# Tuning a nanobody against a metal-binding protein, one swap at a time

The target is a metal-binding protein from Alphaproteobacteria.

Target sequence: MTTKPRLNICTTCTASNADAPSNPRHGQTLFDRMQELCATRDLPFDLKPVECLTNCKSGCSVALNGSGKWGYVYGNVDPESMIDDLCELASKYAESEKGIVAWRERPDALRRNVIARIPPLD

Starting nanobody, numbered sequentially along the chain: QVQLQESGGGLVQPGGSLRLSCAASGRSFRYADMSWFRQAPGKEREFVATAYAFGGKTFYADSVQGRFTVSRDNAKNTVYLQMNSLKPEDTAVYYCAINTSFTDRYKYDYWGQGTQVTVSS

Structure prediction before any mutation:
């Protein structure tokens, strides 16, 4: 049984480089743009909106998880400039059996944005 | 340093076949779309074919549909163009091009220097 890994996007986050919250929230904008791409591309991951990843100071926040894979929380994701980088990262994550994307293989824009990692459930 | 190197061009008689290769180096292009373009003397560059990064999908210009086959080998970081039933109007310099953008399907970031294909009339 093969299940696509999931990219969870905090829809209530404010981007860390913004002066104030926006309407829609920066995280919702990030999710909407990613959803549009997933609807028009055959990408190897699924999306899920989540309301909070408890990382408000480092928004926007996203989390990657999948069966048998390490989980990763990324912060400081800019919905205006990092969409391509996020897609590449999530695709690399999907192809990694254990979910590990080596530091040198991460897109430059996201290379230093890992907040935390979580061992696989099993 | 990213480099794209085309090969396999040459002189061929009408009805003949050629197989072009484009080997990329400097980074992996596993997640990028790989395309072929061509430019005949005195004409604008035109799209030929694309091998998309995901889903095993391809797309062809009407003028080559059914005669050309694009494929890719991600382990070799290489895109191929098998050209069958060649016609004099296929005479052109053939370029490989790579688009790394998910958001802009027409942003070709990297181009090769081209390989000449000549189909004698």
């Amino acid at each position: 049984m093969t299940t696509k890994p999931r990219l969870n996007i905090c829809t209530t986050c404010t981007a860390s480089n913004a002066d104030a919250p926006s309407n829609p929230r920066h995280g919702q904008t990030l999710f909407d743009r990613m959803q549009e791409l997933c609807a028009t591309r055959d990408l190897p991951f699924d999306l899920k909106p989540v309301e909070c990843l408890t990382n408000c100071k480092s928004g926007c926040s996203v989390a990657l998880n999948g069966s048998g894979k390490w989980g990763y929380v990324y912060g400081n994701v800019d919905p205006e400039s990092m969409i391509d980088d996020l897609c590449e990262l999530a695709s690399k994550y999907a192809e990694s059996e254990k979910g590990i994307v080596a530091w040198r293989e991460r897109p430059d824009a996201l290379r230093r944005n890992v907040i935390a990692r979580i061992p696989p459930l099993d | 340093q990213v480099q794209l190197q085309e090969s396999g061009g040459g002189l061929v008689q009408p009805g003949g076949s050629l197989r072009l290769s484009c080997a990329a180096s400097g980074r992996s292009f596993r997640y990028a779309d790989m395309s072929w373009f061509r430019q005949a003397p005195g004409k604008e560059r035109e799209f030929v074919a694309t091998a998309y990064a995901f889903g095993g999908k391809t797309f062809y210009a009407d003028s080559v549909q059914g005669r050309f086959t694009v494929s890719r080998d991600n382990a070799k970081n290489t895109v191929y163009l098998q050209m069958n039933s060649l016609k004099p109007e296929d005479t052109a310099v053939y370029y490989c091009a790579i688009n790394t953008s998910f958001t802009d399907r027409y942003k070709y970031d990297y181009w090769g220097q081209g390989t000449q294909v000549t189909v004698s009339s």

Every structure and every effect on binding described here comes from computational prediction, not from measurement.

## Round 1: Phe54 to Ile

Phe54, in the nanobody's CDR2 loop, rests against the target's loop residues Asp42, Leu43 and Pro44 and its helix residue Ser91. Swapping it for Ile is predicted to destabilize the complex severely, so the starting design remains the parent, the best design so far and the base for the next swap.

The variant has no reliable bound pose. Ile is still hydrophobic, so the loss may come from shape: a short, branched chain cannot cover the same surface as a flat ring.

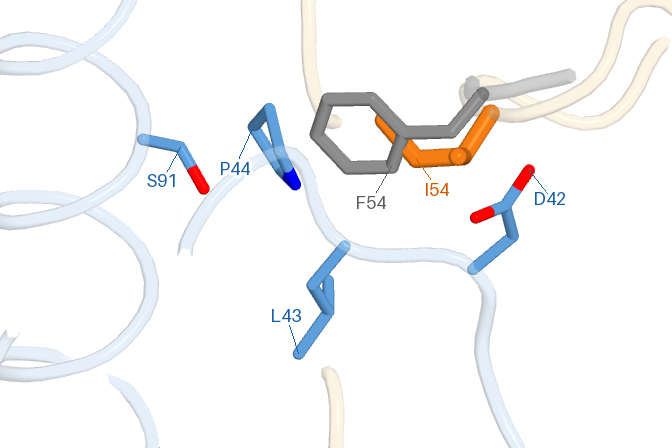
Phe54 to Ile, with the old side chain in gray, the new one in orange and target residues Asp42, Leu43, Pro44 and Ser91 in blue. In every panel, a dashed line is a polar contact in that particular model; the text follows the consensus of the predictions, so the two can differ.

## Round 2: Arg105 to Pro

Arg105 in CDR3 lies against the target's Arg41, putting positive charges close together. With Pro here, the predicted stability of the complex is essentially unchanged, and the parent stays.

Pro105 makes no lasting contact with the target. Perhaps the lost packing and the relieved repulsion cancel out, or perhaps Arg105 contributes little to begin with.

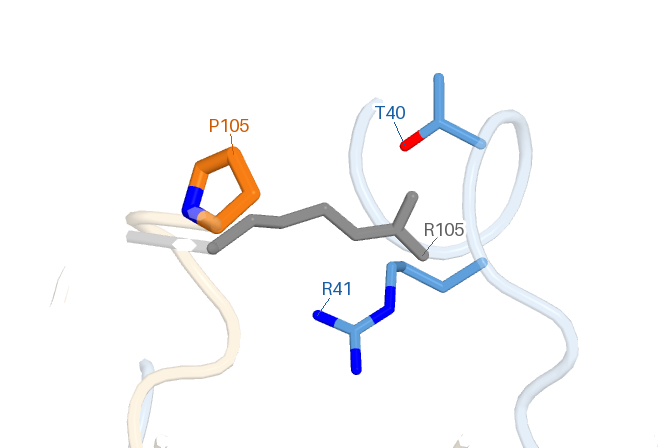
Arg105 to Pro, beside target residues Thr40 and Arg41.

## Round 3: Arg105 to Glu

This swap reverses the charge of Arg105, which sits against the target's Arg41. Glu is predicted to destabilize the complex and is dropped.

A salt bridge to Arg41 looks plausible on paper, but no trustworthy pose emerges, so contacts cannot explain the result. Pairing opposite charges is apparently not enough here.

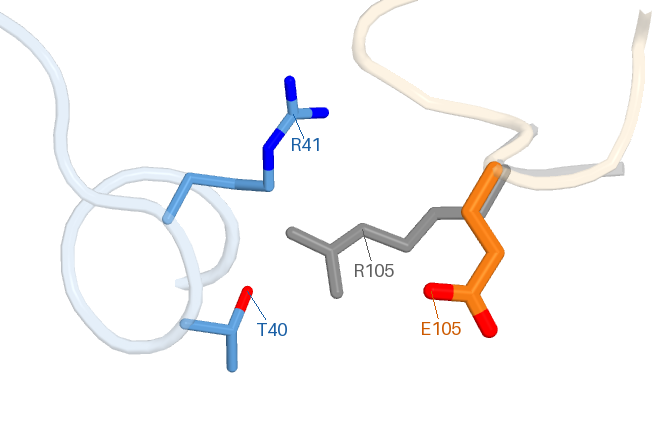
Arg105 to Glu, with the target's Thr40 and Arg41.

## Round 4: Phe54 to Gln

Gln replaces the Phe54 ring that touches the target's Asp42, Leu43, Pro44 and Ser91. The prediction is a strongly destabilized complex, and the parent keeps Phe.

Where the variant would sit is uncertain. A flexible, polar amide is probably a poor partner for the nonpolar side chains of the target's Leu43 and Pro44.

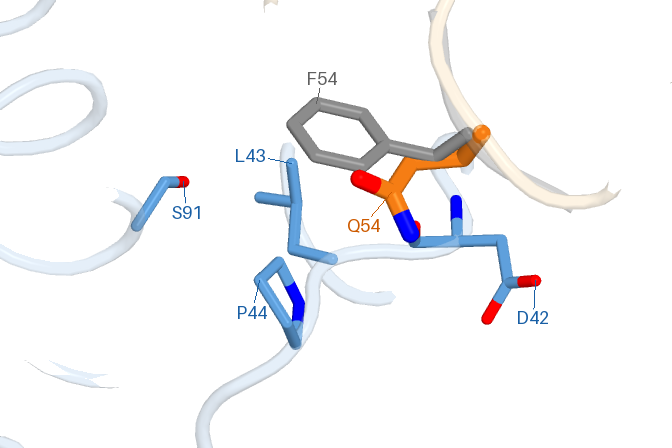
Phe54 to Gln, among target residues Asp42, Leu43, Pro44 and Ser91.

## Round 5: Ser101 to Asp

Ser101 in CDR3 hydrogen-bonds to the target's Asp84 and, through its backbone, to the target's Arg41. Changing it to Asp is predicted to destabilize the complex greatly, so Ser stays.

The variant cannot be placed with confidence. The likely trouble is that a small hydrogen-bond donor has become a carboxylate, which would repel Asp84.

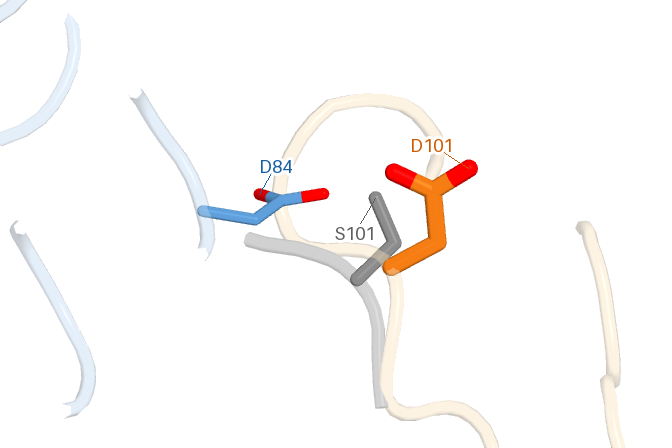
Ser101 to Asp near the target's Asp84, with the variant laid onto the parent's pose.

## Round 6: Phe102 to Trp

Phe102 in CDR3 nestles among the target's Leu43, Asp84, Cys87 and Glu88, while its backbone hydrogen-bonds to Arg41 and Asp84. A large destabilization is predicted when Trp takes its place, and the swap is discarded.

No dependable pose is found. Trp is aromatic too, but its bigger ring may not fit between the target's loop and helix without pulling the backbone away from its partners.

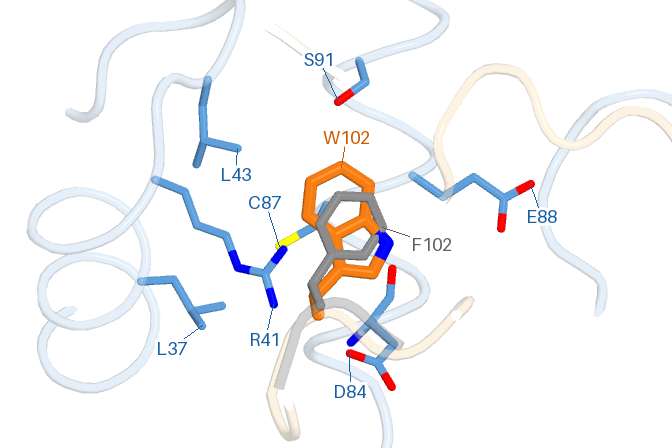
Phe102 to Trp, with target residues including Arg41, Leu43, Asp84, Cys87 and Glu88.

## Round 7: Asp33 to Ser

Asp33 in CDR1 forms a salt bridge with the target's Arg41. Ser at this position is predicted to destabilize the complex, leaving the parent as it is.

The variant's contacts are too uncertain to read. A neutral hydroxyl cannot form a salt bridge, however, so losing the charge pair is the likely cost.

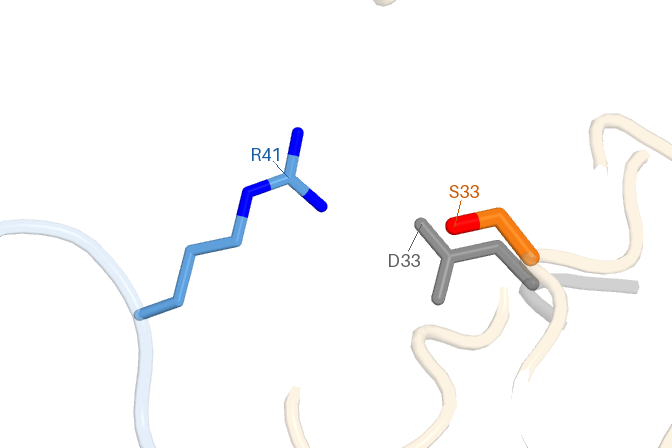
Asp33 to Ser, next to the target's Arg41.

## Round 8: Tyr31 to Val

Tyr31 in CDR1 lies along a target helix, touching Ser91, Lys92 and Glu95 and hydrogen-bonding to Glu95. The swap to Val is predicted to stabilize the complex, and this variant becomes the parent.

Val31 still touches Ser91 and Lys92 but gives up Glu95. Elsewhere, the nanobody's Arg30 gains a salt bridge to the target's Glu105, and its Phe102 stops packing against the target's Asp84. A compact side chain may let CDR1 settle more favorably against the target, outweighing the lost hydrogen bond.

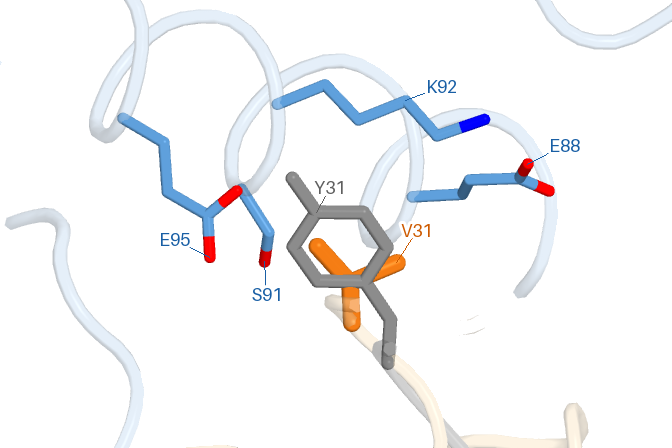
Tyr31 to Val, alongside target residues Glu88, Ser91, Lys92 and Glu95.

## Round 9: Asp33 to Trp

In the new parent, Trp replaces Asp33, the salt-bridge partner of the target's Arg41. This is predicted to destabilize the complex sharply, and Asp is retained.

The variant finds no convincing position on the target. Like Ser, Trp removes the negative charge, and its bulk may also crowd the interface, which would fit the larger penalty.

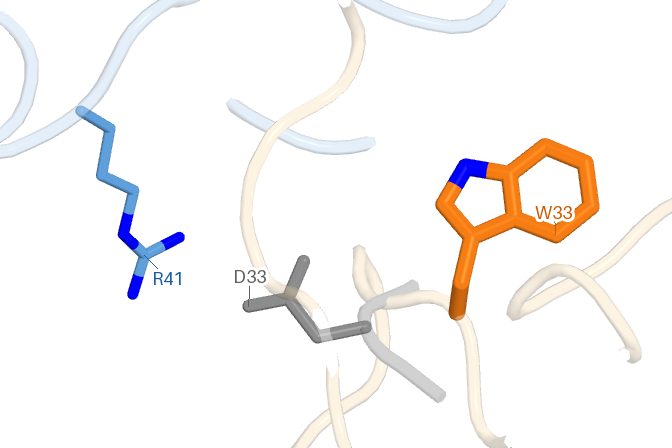
Asp33 to Trp, with target residue Arg41.

## Round 10: Arg105 to Asp

Arg105, which brushes the target's like-charged Arg41, now becomes Asp. The complex is predicted to be heavily destabilized, so the parent is unchanged.

Without a reliable pose, the cause stays unclear. Since Pro is tolerated while Glu and Asp are not, adding an acid seems to matter more than losing Arg. One possibility is repulsion from the acidic target helix that CDR3 binds.

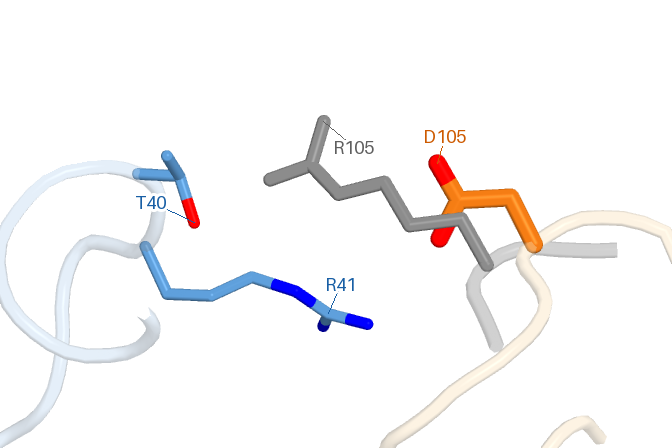
Arg105 to Asp, overlaid on the parent's pose beside target residues Thr40 and Arg41.

## Round 11: Phe102 to Leu

In the current parent, Phe102 contacts the target's Leu43, Cys87 and Glu88, with backbone hydrogen bonds to Arg41 and Asp84. Putting Leu here is predicted to destabilize the complex by a wide margin, and Phe stays.

The new contacts cannot be assigned reliably. With both the larger Trp and the smaller Leu faring badly, this site seems to need the size and shape of Phe as well as its hydrophobicity.

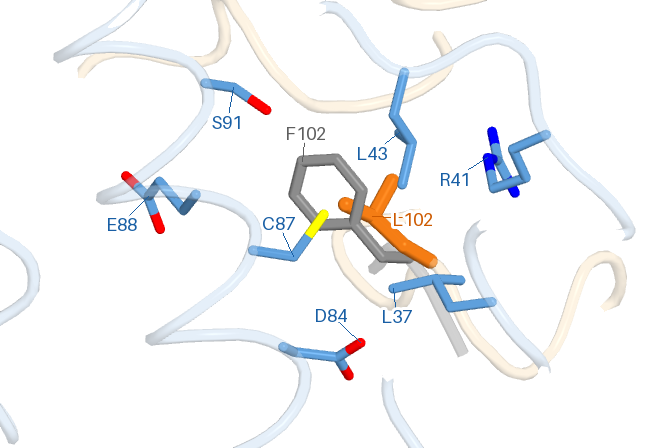
Phe102 to Leu, amid target residues including Leu43, Asp84, Cys87 and Glu88.

## Round 12: Phe54 to Tyr

This swap adds a hydroxyl to Phe54, which in this parent leans on the target's Leu43, Pro44 and Ser91. Tyr is predicted to destabilize the complex and is not kept.

Tyr54 holds on to Leu43 and Pro44, picks up the target's Asp42 and loses Ser91. The nanobody's Phe102 also regains its packing against the target's Asp84. The ring seems to preserve a defined pose where Ile and Gln do not, but the hydroxyl may nudge it away from the helix.

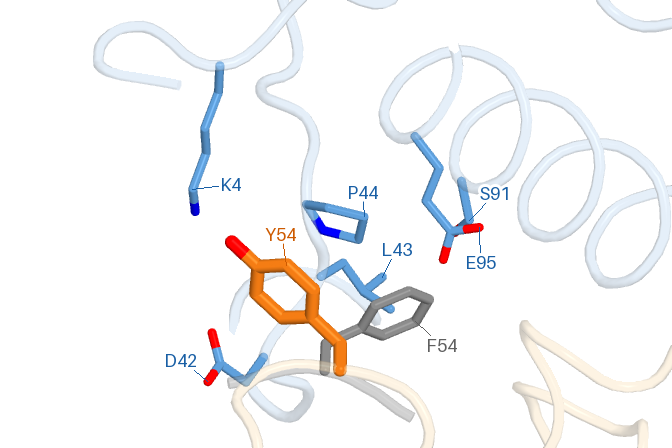
Phe54 to Tyr, with target residues including Asp42, Leu43, Pro44 and Ser91.

## Round 13: Val31 to Ala

Val31, in contact with the target's Ser91 and Lys92, is trimmed to Ala. The predicted effect is to destabilize the complex, so Val carries forward.

Ala31 reaches only Lys92. The nanobody's Phe102 again packs against the target's Asp84, but its Asp33 loses the salt bridge to the target's Arg41. Position 31 appears to favor an intermediate size, smaller than Tyr yet large enough to reach Ser91.

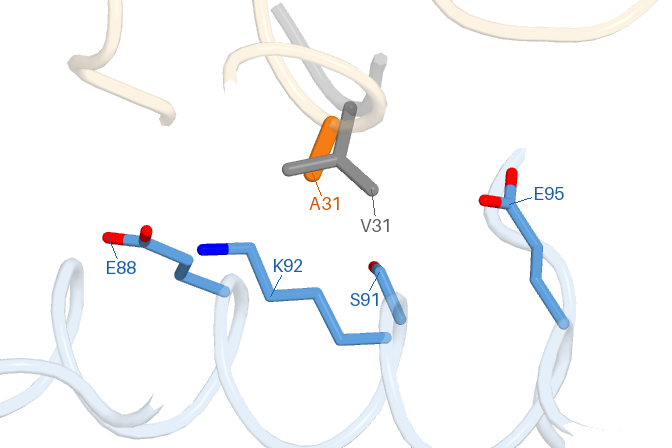
Val31 to Ala, beside the target's Glu88, Ser91, Lys92 and Glu95.

## Round 14: Phe102 to Pro

Pro replaces Phe102, whose ring meets the target's Leu43, Cys87 and Glu88 and whose backbone bonds to Arg41 and Asp84. The swap is predicted to destabilize the complex drastically, and the parent stands.

No credible bound arrangement appears. Pro removes the aromatic ring, lacks a backbone NH to donate and restricts the loop's shape, and any of these could contribute.

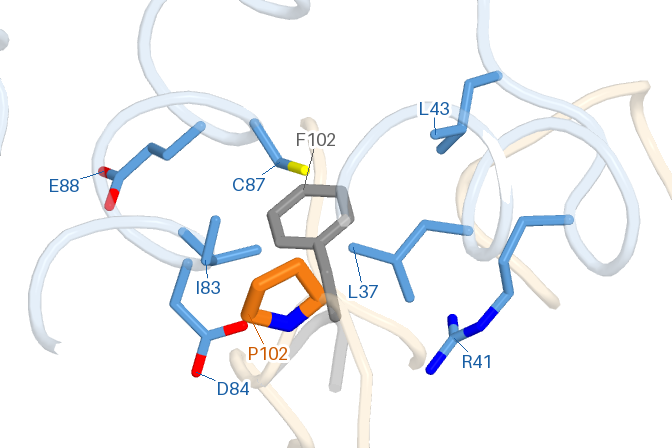
Phe102 to Pro, superimposed on the parent's pose, with target residues including Arg41, Leu43, Asp84, Cys87 and Glu88.

## Round 15: Arg30 to Tyr

Arg30 in CDR1 lies against the target's Lys92 and forms salt bridges with its Glu95 and Glu105. Exchanging it for Tyr is predicted to stabilize the complex, giving a new parent that carries both Tyr30 and Val31.

Tyr30 packs against Lys92 and Glu95, while the nanobody's Ser28 gains a hydrogen bond to Glu105. Exposed salt bridges are often worth little because water competes for the charges. A ring lying on the hydrocarbon stems of Lys and Glu, helped by the new hydrogen bond, may be worth more.

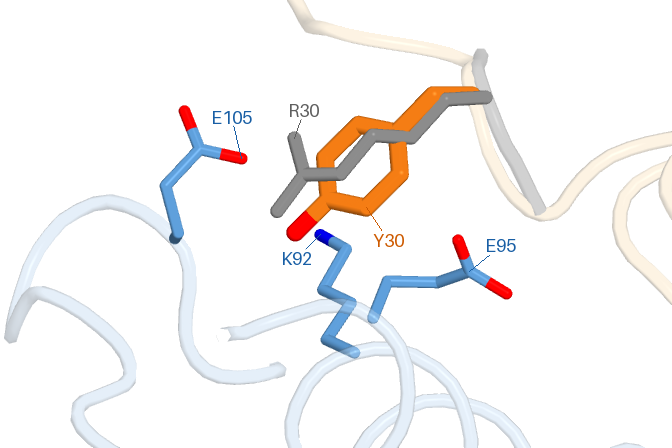
Arg30 to Tyr, with target residues Lys92, Glu95 and Glu105.

## Round 16: Arg105 to Tyr

In this parent, Arg105 hydrogen-bonds to the backbone of the target's Thr40 and remains close to its Arg41. With Tyr instead, the complex is predicted to be destabilized, so Arg stays.

Tyr105 keeps the bond to Thr40, rests against Arg41 and removes the like-charge pairing. These contacts look favorable and do not explain the loss.

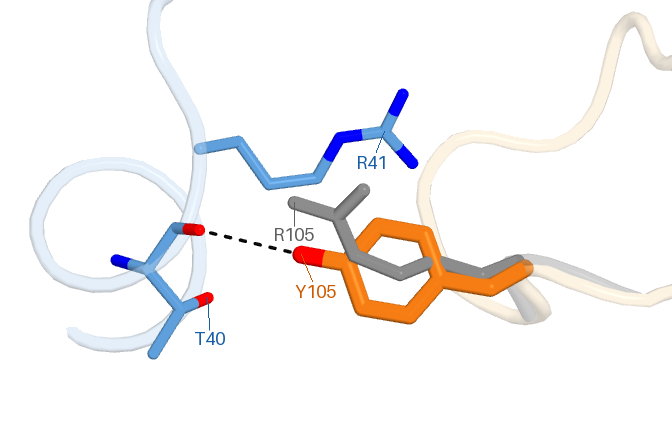
Arg105 to Tyr, next to the target's Thr40 and Arg41.

## Round 17: Ser28 to Thr

Ser28 in CDR1 hydrogen-bonds to the target's Glu105. Thr is predicted to leave the complex about as stable as before, and the parent keeps Ser.

Thr28 preserves the hydrogen bond and adds packing against Glu105, while the nanobody's Arg105 loses its bond to the target's Thr40 backbone. Either hydroxyl seems able to do the job, and the other changes may offset each other.

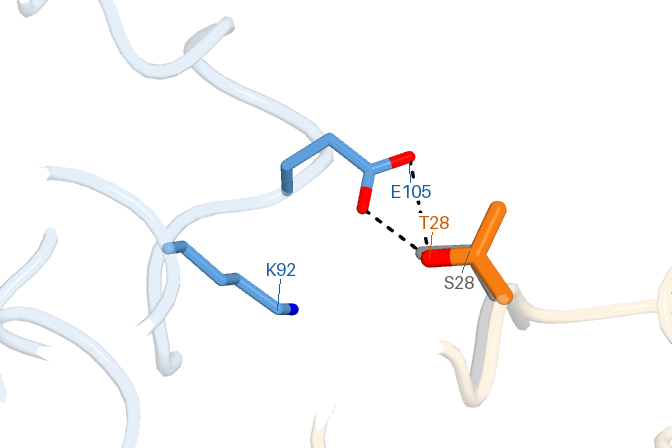
Ser28 to Thr, near target residues Lys92 and Glu105.

## The best design

The best design overall carries two swaps, Tyr31 to Val and Arg30 to Tyr. Together they are predicted to stabilize the complex greatly relative to the start, although confidence in the modelled interface is only moderate.

Final sequence: QVQLQESGGGLVQPGGSLRLSCAASGRSFYVADMSWFRQAPGKEREFVATAYAFGGKTFYADSVQGRFTVSRDNAKNTVYLQMNSLKPEDTAVYYCAINTSFTDRYKYDYWGQGTQVTVSS

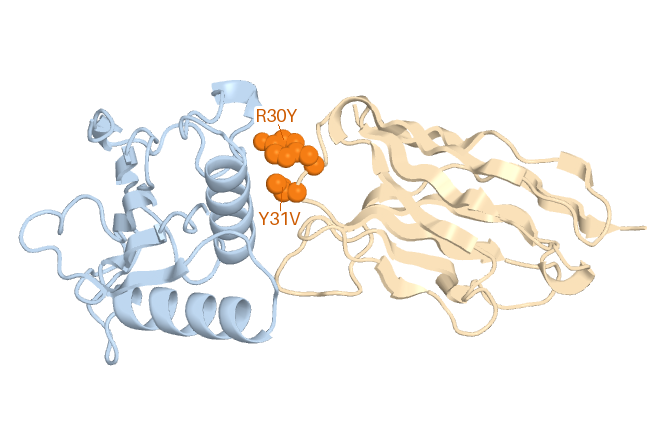
The final complex, with the target in pale blue, the nanobody in pale orange and the side chains changed by Arg30 to Tyr and Tyr31 to Val as orange spheres.

## What this target wants from a binder

The predictions favor Phe at nanobody positions 54 and 102, each bridging the target's loop around Leu43 and the neighboring helix. Every replacement tried at either site is predicted to destabilize the complex, even the other aromatics.

Around these rings, they favor an acid at position 33 to pair with the target's Arg41, and a small hydrogen-bond donor at 101 for the target's Asp84. The nanobody's Thr103 also bonds to Asp84 and touches the target's Leu37 and Ile83, while its Arg27 and Lys57 form salt bridges with the target's Glu88 and Asp42, respectively. No round changes Thr103, Arg27 or Lys57, so their importance is untested.

The predicted gains come from CDR1, facing the target helix that carries Ser91, Lys92 and Glu95. Tyr is favored over Arg at position 30, and Val over both Tyr and Ala at 31. At 28, either Ser or Thr can reach the target's Glu105.

The predictions argue against removing the charge at 33, adding an acid at 101, or placing Glu, Asp or Tyr at 105, where Arg and Pro do about equally well. They also caution against judging by charge pairs alone: Asp33's salt bridge appears important, yet those of Arg30 can be traded for aromatic packing with a predicted gain.